Student: A phenylalanine sits on a strand at this site, with arginines and aspartates nearby. The target is the Rho-binding antiterminator from Hymenobacteraceae: MSKAYKPIDPAFHSELEQLVAKRVGARLQFFTDIHEFITRFGTLKELVTRGEEEYLILSTGEEIRLDRIVRIDDKPAPGYDEEYFKCDIGR

The starting design is a helical minibinder of 86 residues: PENLVKHLKKFDNYSRDERRQFFEMILDMYKDIEEDDDWSEEQREEFYRFIREYGGELRRKAEKYGELLSDENYEEFKEMLEEILN

Modelled complex:
């Protein structure tokens, strides 16, 4: 089941803006809205806002909600540290 | 283009699907450059420079792994390289 959208980290958002402006061809890893994990090469074409949600548009025509991006090339997206407990683990 | 160079250096370590997607992405960029107003002249020149600098390696990879592409895409990829490198 898809999660409600949460705005992504502003620093990561700025990185995406720069990559789109440069027309970067990237290897992306992300989840679909049916929680399917996908690896895709594509050119970063555009960032669009649809209501309260923001999407990255690839040259493939694929639209990826920003909070579902797991990795771009070798750099993990900040939101995908959530498999680990946060600071309350302590151990 | 630095990002494309990194992928080319790691190419042999990628899966079959990823290798195919990389070739298809390069070919799509080439087609977009000729048809899409959103590419700046500097970005077009950067793409052509990438192909000119790494065209030999791209040709070798396409010959070694070109069976991953449809016959049509493979011929288009070769034509792109010949057009830019000649």
């Amino acid at each position: 089941m898809s999660k409600a959208y949460k705005p992504i980290d502003p620093a990561f958002h700025s990185e995406l803006e720069q990559l789109v402006a440069k027309r970067v061809g990237a290897r992306l890893q992300f989840f679909t809205d049916i929680h399917e994990f996908i690896t895709r090469f594509g050119t970063l074409k555009e960032l669009v806002t649809r209501g309260e949600e923001e999407y990255l548009i690839l040259s493939t025509g694929e639209e990826i909600r920003l909070d579902r991006i797991v990795r771009i090339d070798d750099k993990p997206a900040p939101g995908y540290d959530e498999e680990y407990f946060k600071c309350d683990i302590g151990r | 283009p630095e990002n494309l160079v990194k992928h080319l250096k790691k190419f042999d370590n990628y899966s079959r699907d990823e290798r195919r997607q990389f070739f298809e992405m390069i070919l799509d960029m080439y087609k977009d450059i000729e048809e899409d107003d959103d590419w700046s002249e500097e970005q077009r020149e950067e793409f052509y420079r990438f192909i000119r600098e790494y065209g030999g390696e791209l040709r070798r990879k396409a010959e070694k792994y070109g069976e991953l592409l449809s016959d049509e895409n493979y011929e288009e990829f070769k034509e792109m390289l010949e057009e830019i490198l000649n």

How do they meet?

Tutor: That phenylalanine, target Phe41, touches binder His7, Tyr14, Glu18, Gln21, Phe22 and Met25. The binder's first helix also reaches target Asp73 and Asp74, and a loop meets target Arg23. Every structure and outcome here is computed rather than measured. All mutations are in the binder, each variant building on the running best.

Student: What does Lys10Asn+Glu35Gly do? Lys10, in the first helix, forms a salt bridge with target Asp74, while Glu35 has no lasting target contact.

Tutor: The modelled interface holds level, and the starting design stays. Neither new residue engages the target, so the lost salt bridge seems dispensable.

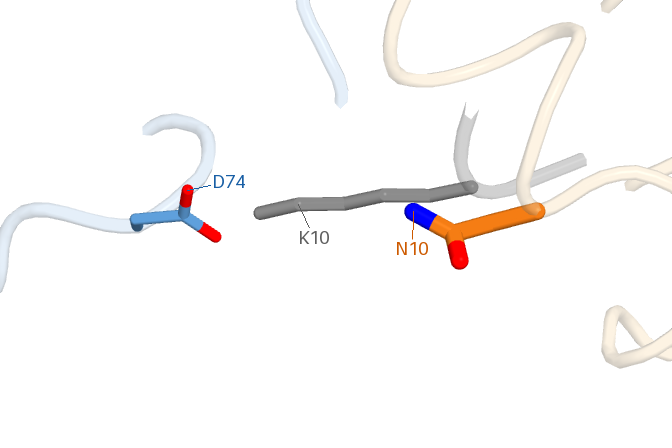
Lys10Asn beside target Asp74, with the old side chain gray, the new one orange and target residues blue. Only one of the repeated predictions is pictured each time, with dashes for its possible hydrogen bonds; only those that persist from model to model count as bonds in the text.

Student: And Phe22Asp+Trp39Tyr? Phe22, in the second helix, rests on target Phe41, and the loop residue Trp39 on target Arg23.

Tutor: The modelled interface improves, making this the running best. Both new residues keep those partners, while binder His7 shifts its packing from target Asp73 to Ala26. Tyrosine still offers arginine a flat ring, but the contacts don't explain the gain.

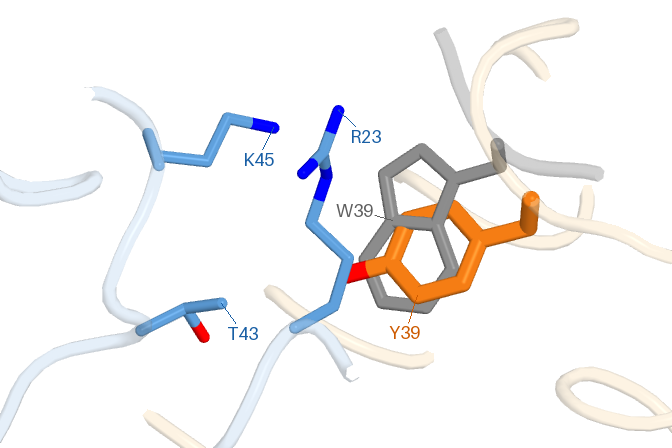
Trp39Tyr with target Arg23, Thr43 and Lys45.

Student: Lys10Asn+Asp22Phe+Glu24Leu+Tyr39Trp reverses those changes at target Phe41 and Arg23, removes the lysine paired with target Asp74, and replaces a glutamate with no steady partner. What follows?

Tutor: The modelled interface deteriorates. The restored rings pack as before, and binder Lys6 takes over the bridge to Asp74. Binder Asn3 trades packing on target Val24 for a hydrogen bond to the Gly25 backbone, and binder His7 moves from target Ala26 to Arg27. Undoing the previous pair may account for the decline.

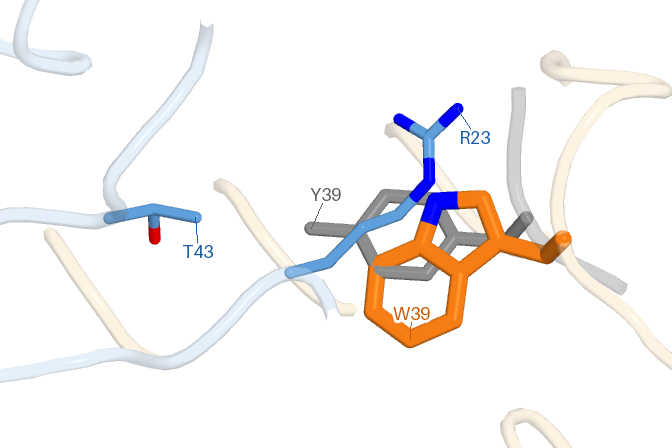
Tyr39Trp with target Arg23 and Thr43.

Student: What about Asn3His+Lys6Arg+His7Gln+Asp22Phe? Asn3 touches target Val24, His7 touches target Ala26 and Phe41, and both hydrogen-bond to target Asp73. Lys6 grazes target Asp74, and Asp22 meets Phe41.

Tutor: Here the modelled interface improves, and all four are carried forward. His3 adds packing on target Leu19, and Gln7 hydrogen-bonds to the target's Gly25 backbone while still touching Phe41. Both keep their bonds to Asp73, and positions 6 and 22 keep their partners. Glutamine's amide may help by linking two target sites, though no mutation is isolated.

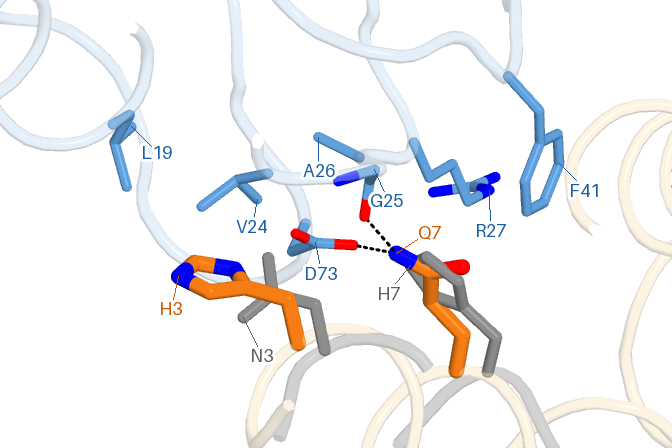
His7Gln and Asn3His with target Leu19, Val24, Gly25, Phe41 and Asp73.

Student: Take Gln21Pro+Phe22Leu+Met25Thr+Asp38Pro. The first three surround target Phe41, with Gln21 bonding to its backbone and Met25 also covering target Gly25 and Gly42. Asp38 skims target Arg23.

Tutor: The modelled interface deteriorates sharply, and no reliable binding arrangement emerges. Proline probably disrupts the second helix as well as removing glutamine's hydrogen bond, and threonine lacks methionine's reach.

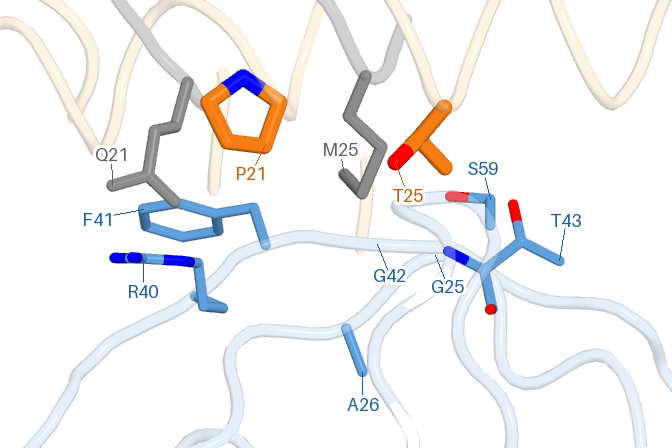
Met25Thr and Gln21Pro with target Gly25, Arg40, Phe41 and Gly42.

Student: How does Gln21Phe+Asp38Glu fare? Besides its backbone bond, Gln21 lies against target Arg40 and Phe41, while Asp38 only just reaches target Arg23.

Tutor: The modelled interface deteriorates greatly, although Glu38 gains a salt bridge with Arg23. Binder Phe21 still touches Phe41 but loses the hydrogen bond and the Arg40 contact. The target's strand backbone likely needs a polar partner, which a phenyl ring cannot supply.

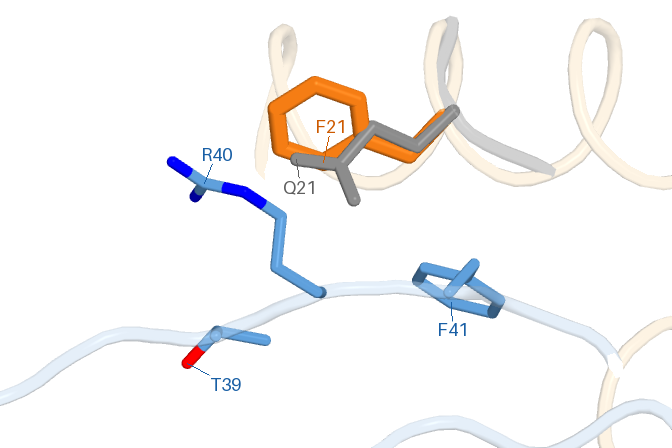
Gln21Phe with target Thr39, Arg40 and Phe41.

Student: And Phe22Tyr+Met29Leu, both in the second helix? Phe22 sits against target Phe41, and Met29 brushes target Arg23 and Thr43.

Tutor: Conservative as they look, the modelled interface deteriorates markedly. Tyr22 keeps Phe41, Leu29 brushes only Thr43, and binder Tyr39 gains a hydrogen bond to target Lys45. The added hydroxyl or the branched leucine may fit poorly, but the contacts leave the cause unclear.

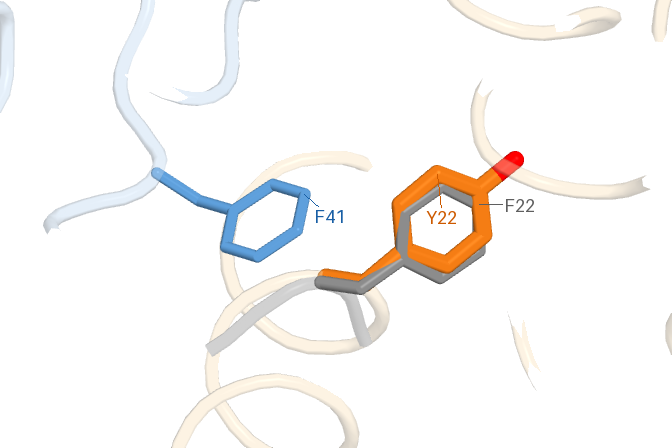
Phe22Tyr with target Phe41.

Student: Consider Gln7Asn+Lys10Gly+Tyr14His+Gln43Met. Gln7 bonds to target Gly25 and Asp73, and Lys10 to target Asp74. Tyr14, in a loop, lies on target Arg27 and Phe41, and Gln43, in the third helix, bonds to the target's Ala21 backbone.

Tutor: The modelled interface deteriorates severely. Asn7 keeps Asp73 and Phe41 but loses Gly25, plausibly because it is shorter. Met43 swaps its hydrogen bond for packing on target Lys22 and Arg23. His14 keeps its partners, and binder Arg6 picks up Asp74 as Gly10 lets go. Losing both backbone bonds may matter, as may glycine loosening the helix.

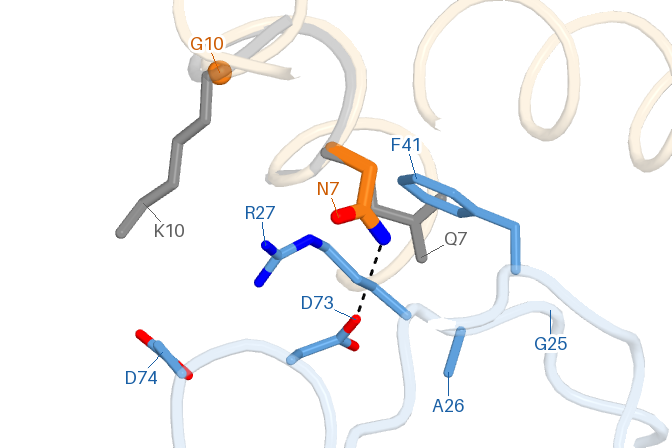
Gln7Asn and Lys10Gly with target Gly25, Phe41, Asp73 and Asp74.

Student: What of Tyr14Phe+Phe22Trp+Met25Gly+Gln43Pro? The first three contact target Phe41, and Gln43 holds target Ala21.

Tutor: The modelled interface deteriorates so far that the binder cannot be placed with confidence. Glycine removes the side chain covering the target's glycines, tryptophan may crowd Phe41, and proline cannot make glutamine's bond. Any of these could contribute.

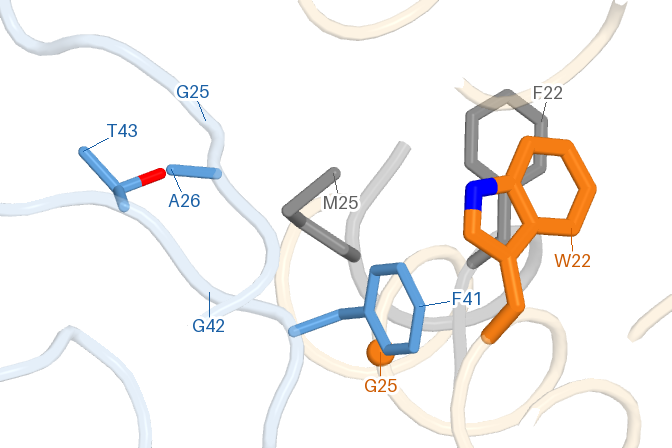
Met25Gly and Phe22Trp with target Gly25, Phe41 and Gly42.

Student: And Glu18Arg+Phe22Met+Met25Phe+Tyr39Phe? Glu18, in the second helix, forms a salt bridge with target Arg27 and touches target Thr39. Like Phe22 and Met25, it meets target Phe41, while Tyr39 leans on target Arg23.

Tutor: The modelled interface deteriorates steeply, leaving no trustworthy contacts to read. The new arginine would probably repel Arg27, and a rigid ring at 25 may not fit where flexible methionine does.

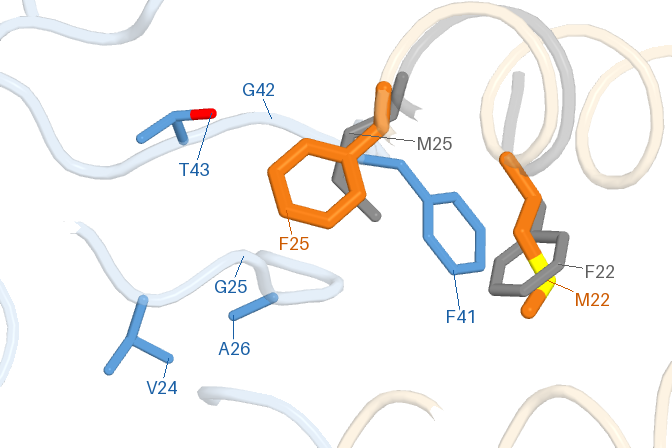
Met25Phe and Phe22Met with target Gly25, Phe41 and Gly42.

Student: Glu18Gln+Phe22Met+Asp32Ile+Gln43Met changes partners of target Arg27, Phe41, Lys45 and Ala21, respectively. What happens?

Tutor: By a wide margin, the modelled interface deteriorates. Gln18 and Met22 still touch Phe41, Ile32 meets target Arg23, and Met43 meets target Lys22. Despite some gains elsewhere, the salt bridges to Arg27 and Lys45 vanish, as do the bonds to the target's Ala21 and Gly25 backbones. Extra packing apparently cannot replace those polar pairings.

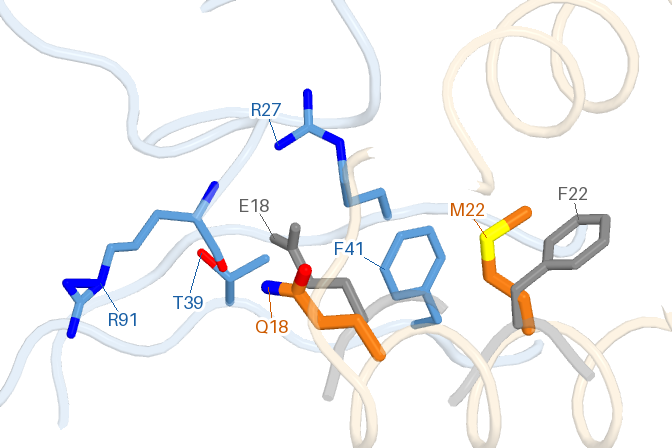
Glu18Gln and Phe22Met with target Arg27, Thr39 and Phe41.

Student: What about Pro1Ser+Asp28Gln+Gly56Asp+Asp71Glu? These lie at the chain's start and in the second, third and fourth helices, none in steady contact with the target.

Tutor: The modelled interface improves, and this variant becomes the running best. Gln28 lightly touches target Ser59, which hardly explains it. The three helical replacements all favor helix formation more than the originals, so they may steady the fold.

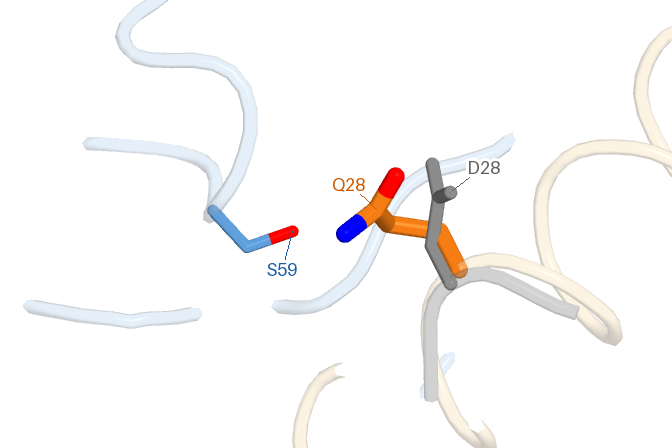
Asp28Gln with target Ser59.

Student: And Lys10Glu+Gln28Leu+Tyr39Trp+Tyr74Phe? The first three meet target Asp74, Ser59 and Arg23, respectively, while Tyr74 has no regular target partner.

Tutor: The modelled interface is essentially unchanged, so the running best stays. Glu10 loses the salt bridge, Leu28 settles against Ser59, Trp39 spans target Arg23 and Thr43, and binder Gln43 adds target Lys22. These positions seem tolerant, unless gains and losses cancel.

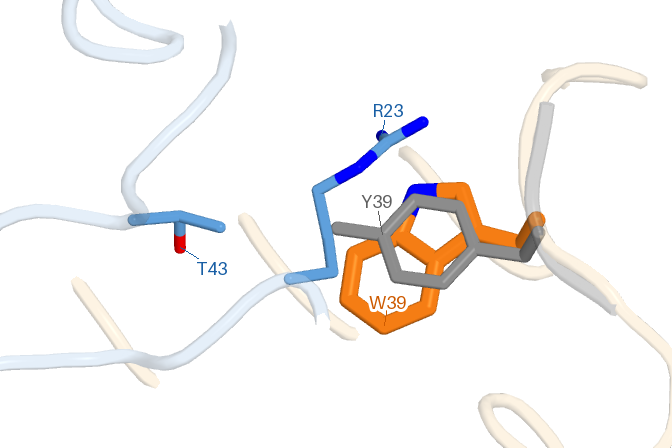
Tyr39Trp beside target Arg23 and Thr43.

Student: Take Glu18Arg+Gln21Arg+Phe22Met+Met29Phe. Glu18 pairs with target Arg27, Gln21 now bonds to the backbones of target Thr39 and Phe41, Phe22 meets Phe41, and Met29 grazes target Arg23, Gly25 and Thr43.

Tutor: The modelled interface deteriorates drastically, with no dependable placement. Two new arginines near target Arg27 and Arg40 likely bring repulsion where there were well-matched polar contacts.

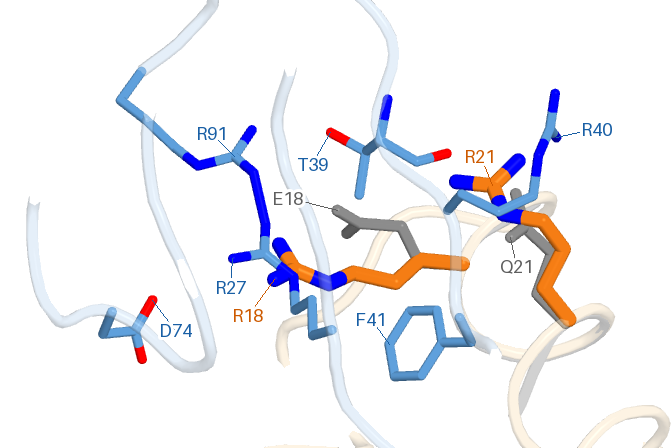
Glu18Arg and Gln21Arg, laid onto the earlier design's pose, with target Arg27, Thr39, Arg40 and Phe41.

Student: How about Tyr14Leu+Gln21Val+Tyr39Phe+Gln43Lys? The tyrosines lie against target Arg27 and Arg23, and both glutamines bond to the target's backbone.

Tutor: The modelled interface deteriorates heavily, and the binder's position becomes uncertain. Valine's side chain cannot hydrogen-bond, and lysine adds positive charge near target Lys22 and Arg23, so losing the glutamines is a plausible cause.

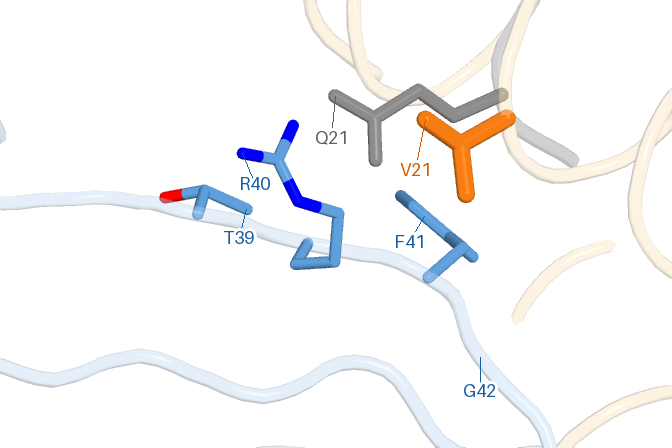
Gln21Val, laid onto the earlier design's pose, with target Thr39, Arg40, Phe41 and Gly42.

Student: What does Phe22Val+Met29Leu do to the ring against target Phe41 and the methionine skimming target Arg23, Gly25 and Thr43?

Tutor: The modelled interface deteriorates. Val22 still meets Phe41, and Leu29 skims only Thr43. Binder Arg6 and Asp32 gain salt bridges to target Asp73 and Lys45, but binder Gln7 and Gln21 lose their bonds to target Gly25 and Thr39, suggesting a shifted fit. Both Met29Leu variants decline, though each also alters position 22.

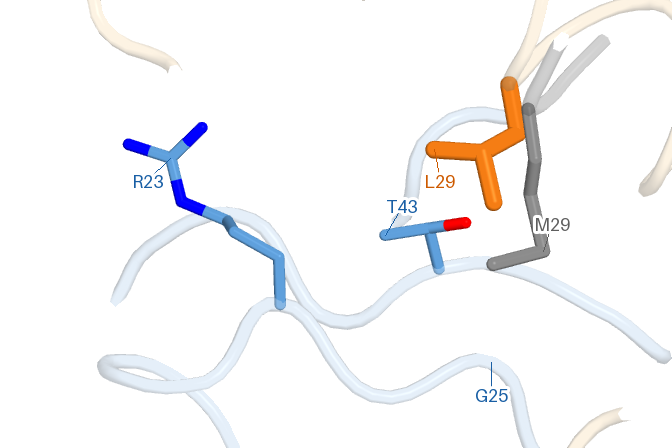
Met29Leu with target Arg23, Gly25 and Thr43.

Student: And Tyr14Leu+Glu18Gln+Met25Leu+Asp38Tyr? Tyr14 and Glu18 share target Arg27 and Phe41, Met25 covers target Gly25, Phe41 and Gly42, and Asp38 brushes target Arg23.

Tutor: The modelled interface deteriorates substantially, and no convincing complex forms. Arg27 would lose both its aromatic neighbor and its opposite charge, and branched leucine may lie less snugly over the glycines.

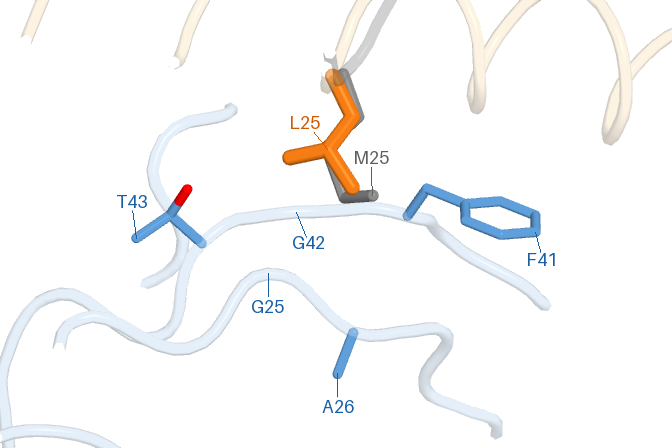
Met25Leu with target Gly25, Phe41 and Gly42.

Student: Which design comes out best overall?

Tutor: The one carrying Pro1Ser+Asn3His+Lys6Arg+His7Gln+Asp28Gln+Trp39Tyr+Gly56Asp+Asp71Glu, whose modelled interface is confident and improves greatly on the start: SEHLVRQLKKFDNYSRDERRQFFEMILQMYKDIEEDDDYSEEQREEFYRFIREYGDELRRKAEKYGELLSEENYEEFKEMLEEILN

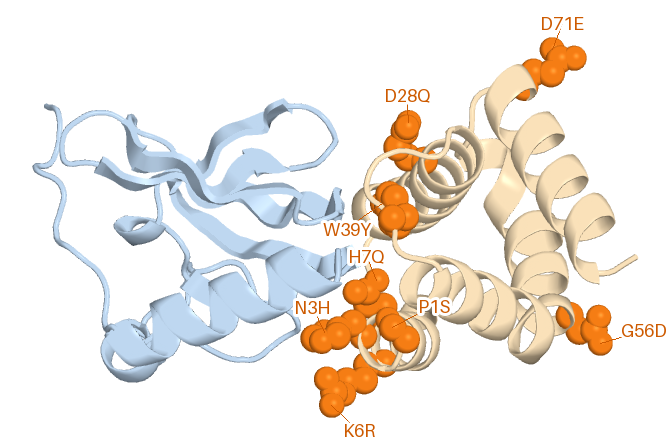
The whole final complex, with the target pale blue, the binder pale orange and side chains that differ from the start as orange spheres.

Student: So what does this target want from a binder?

Tutor: The predictions favor enclosing target Phe41 with aromatic Tyr14 and Phe22 and flexible Met25, although aspartate at 22 appears in one improved variant. Around that patch, they favor glutamines that reach the target's backbone: Gln7 to Gly25, Gln21 to Thr39 and Phe41, and Gln43 to Ala21. Acidic Glu18 suits target Arg27, His3 and Gln7 supply hydrogen bonds to target Asp73, and a ring at 39 suits target Arg23. Binder Lys10 seems optional.

They disfavor positive charge at 18 and 21, proline or glycine in the contacting helices, and trading backbone hydrogen bonds for hydrophobic bulk. Since every variant combines mutations, each of these preferences remains an inference.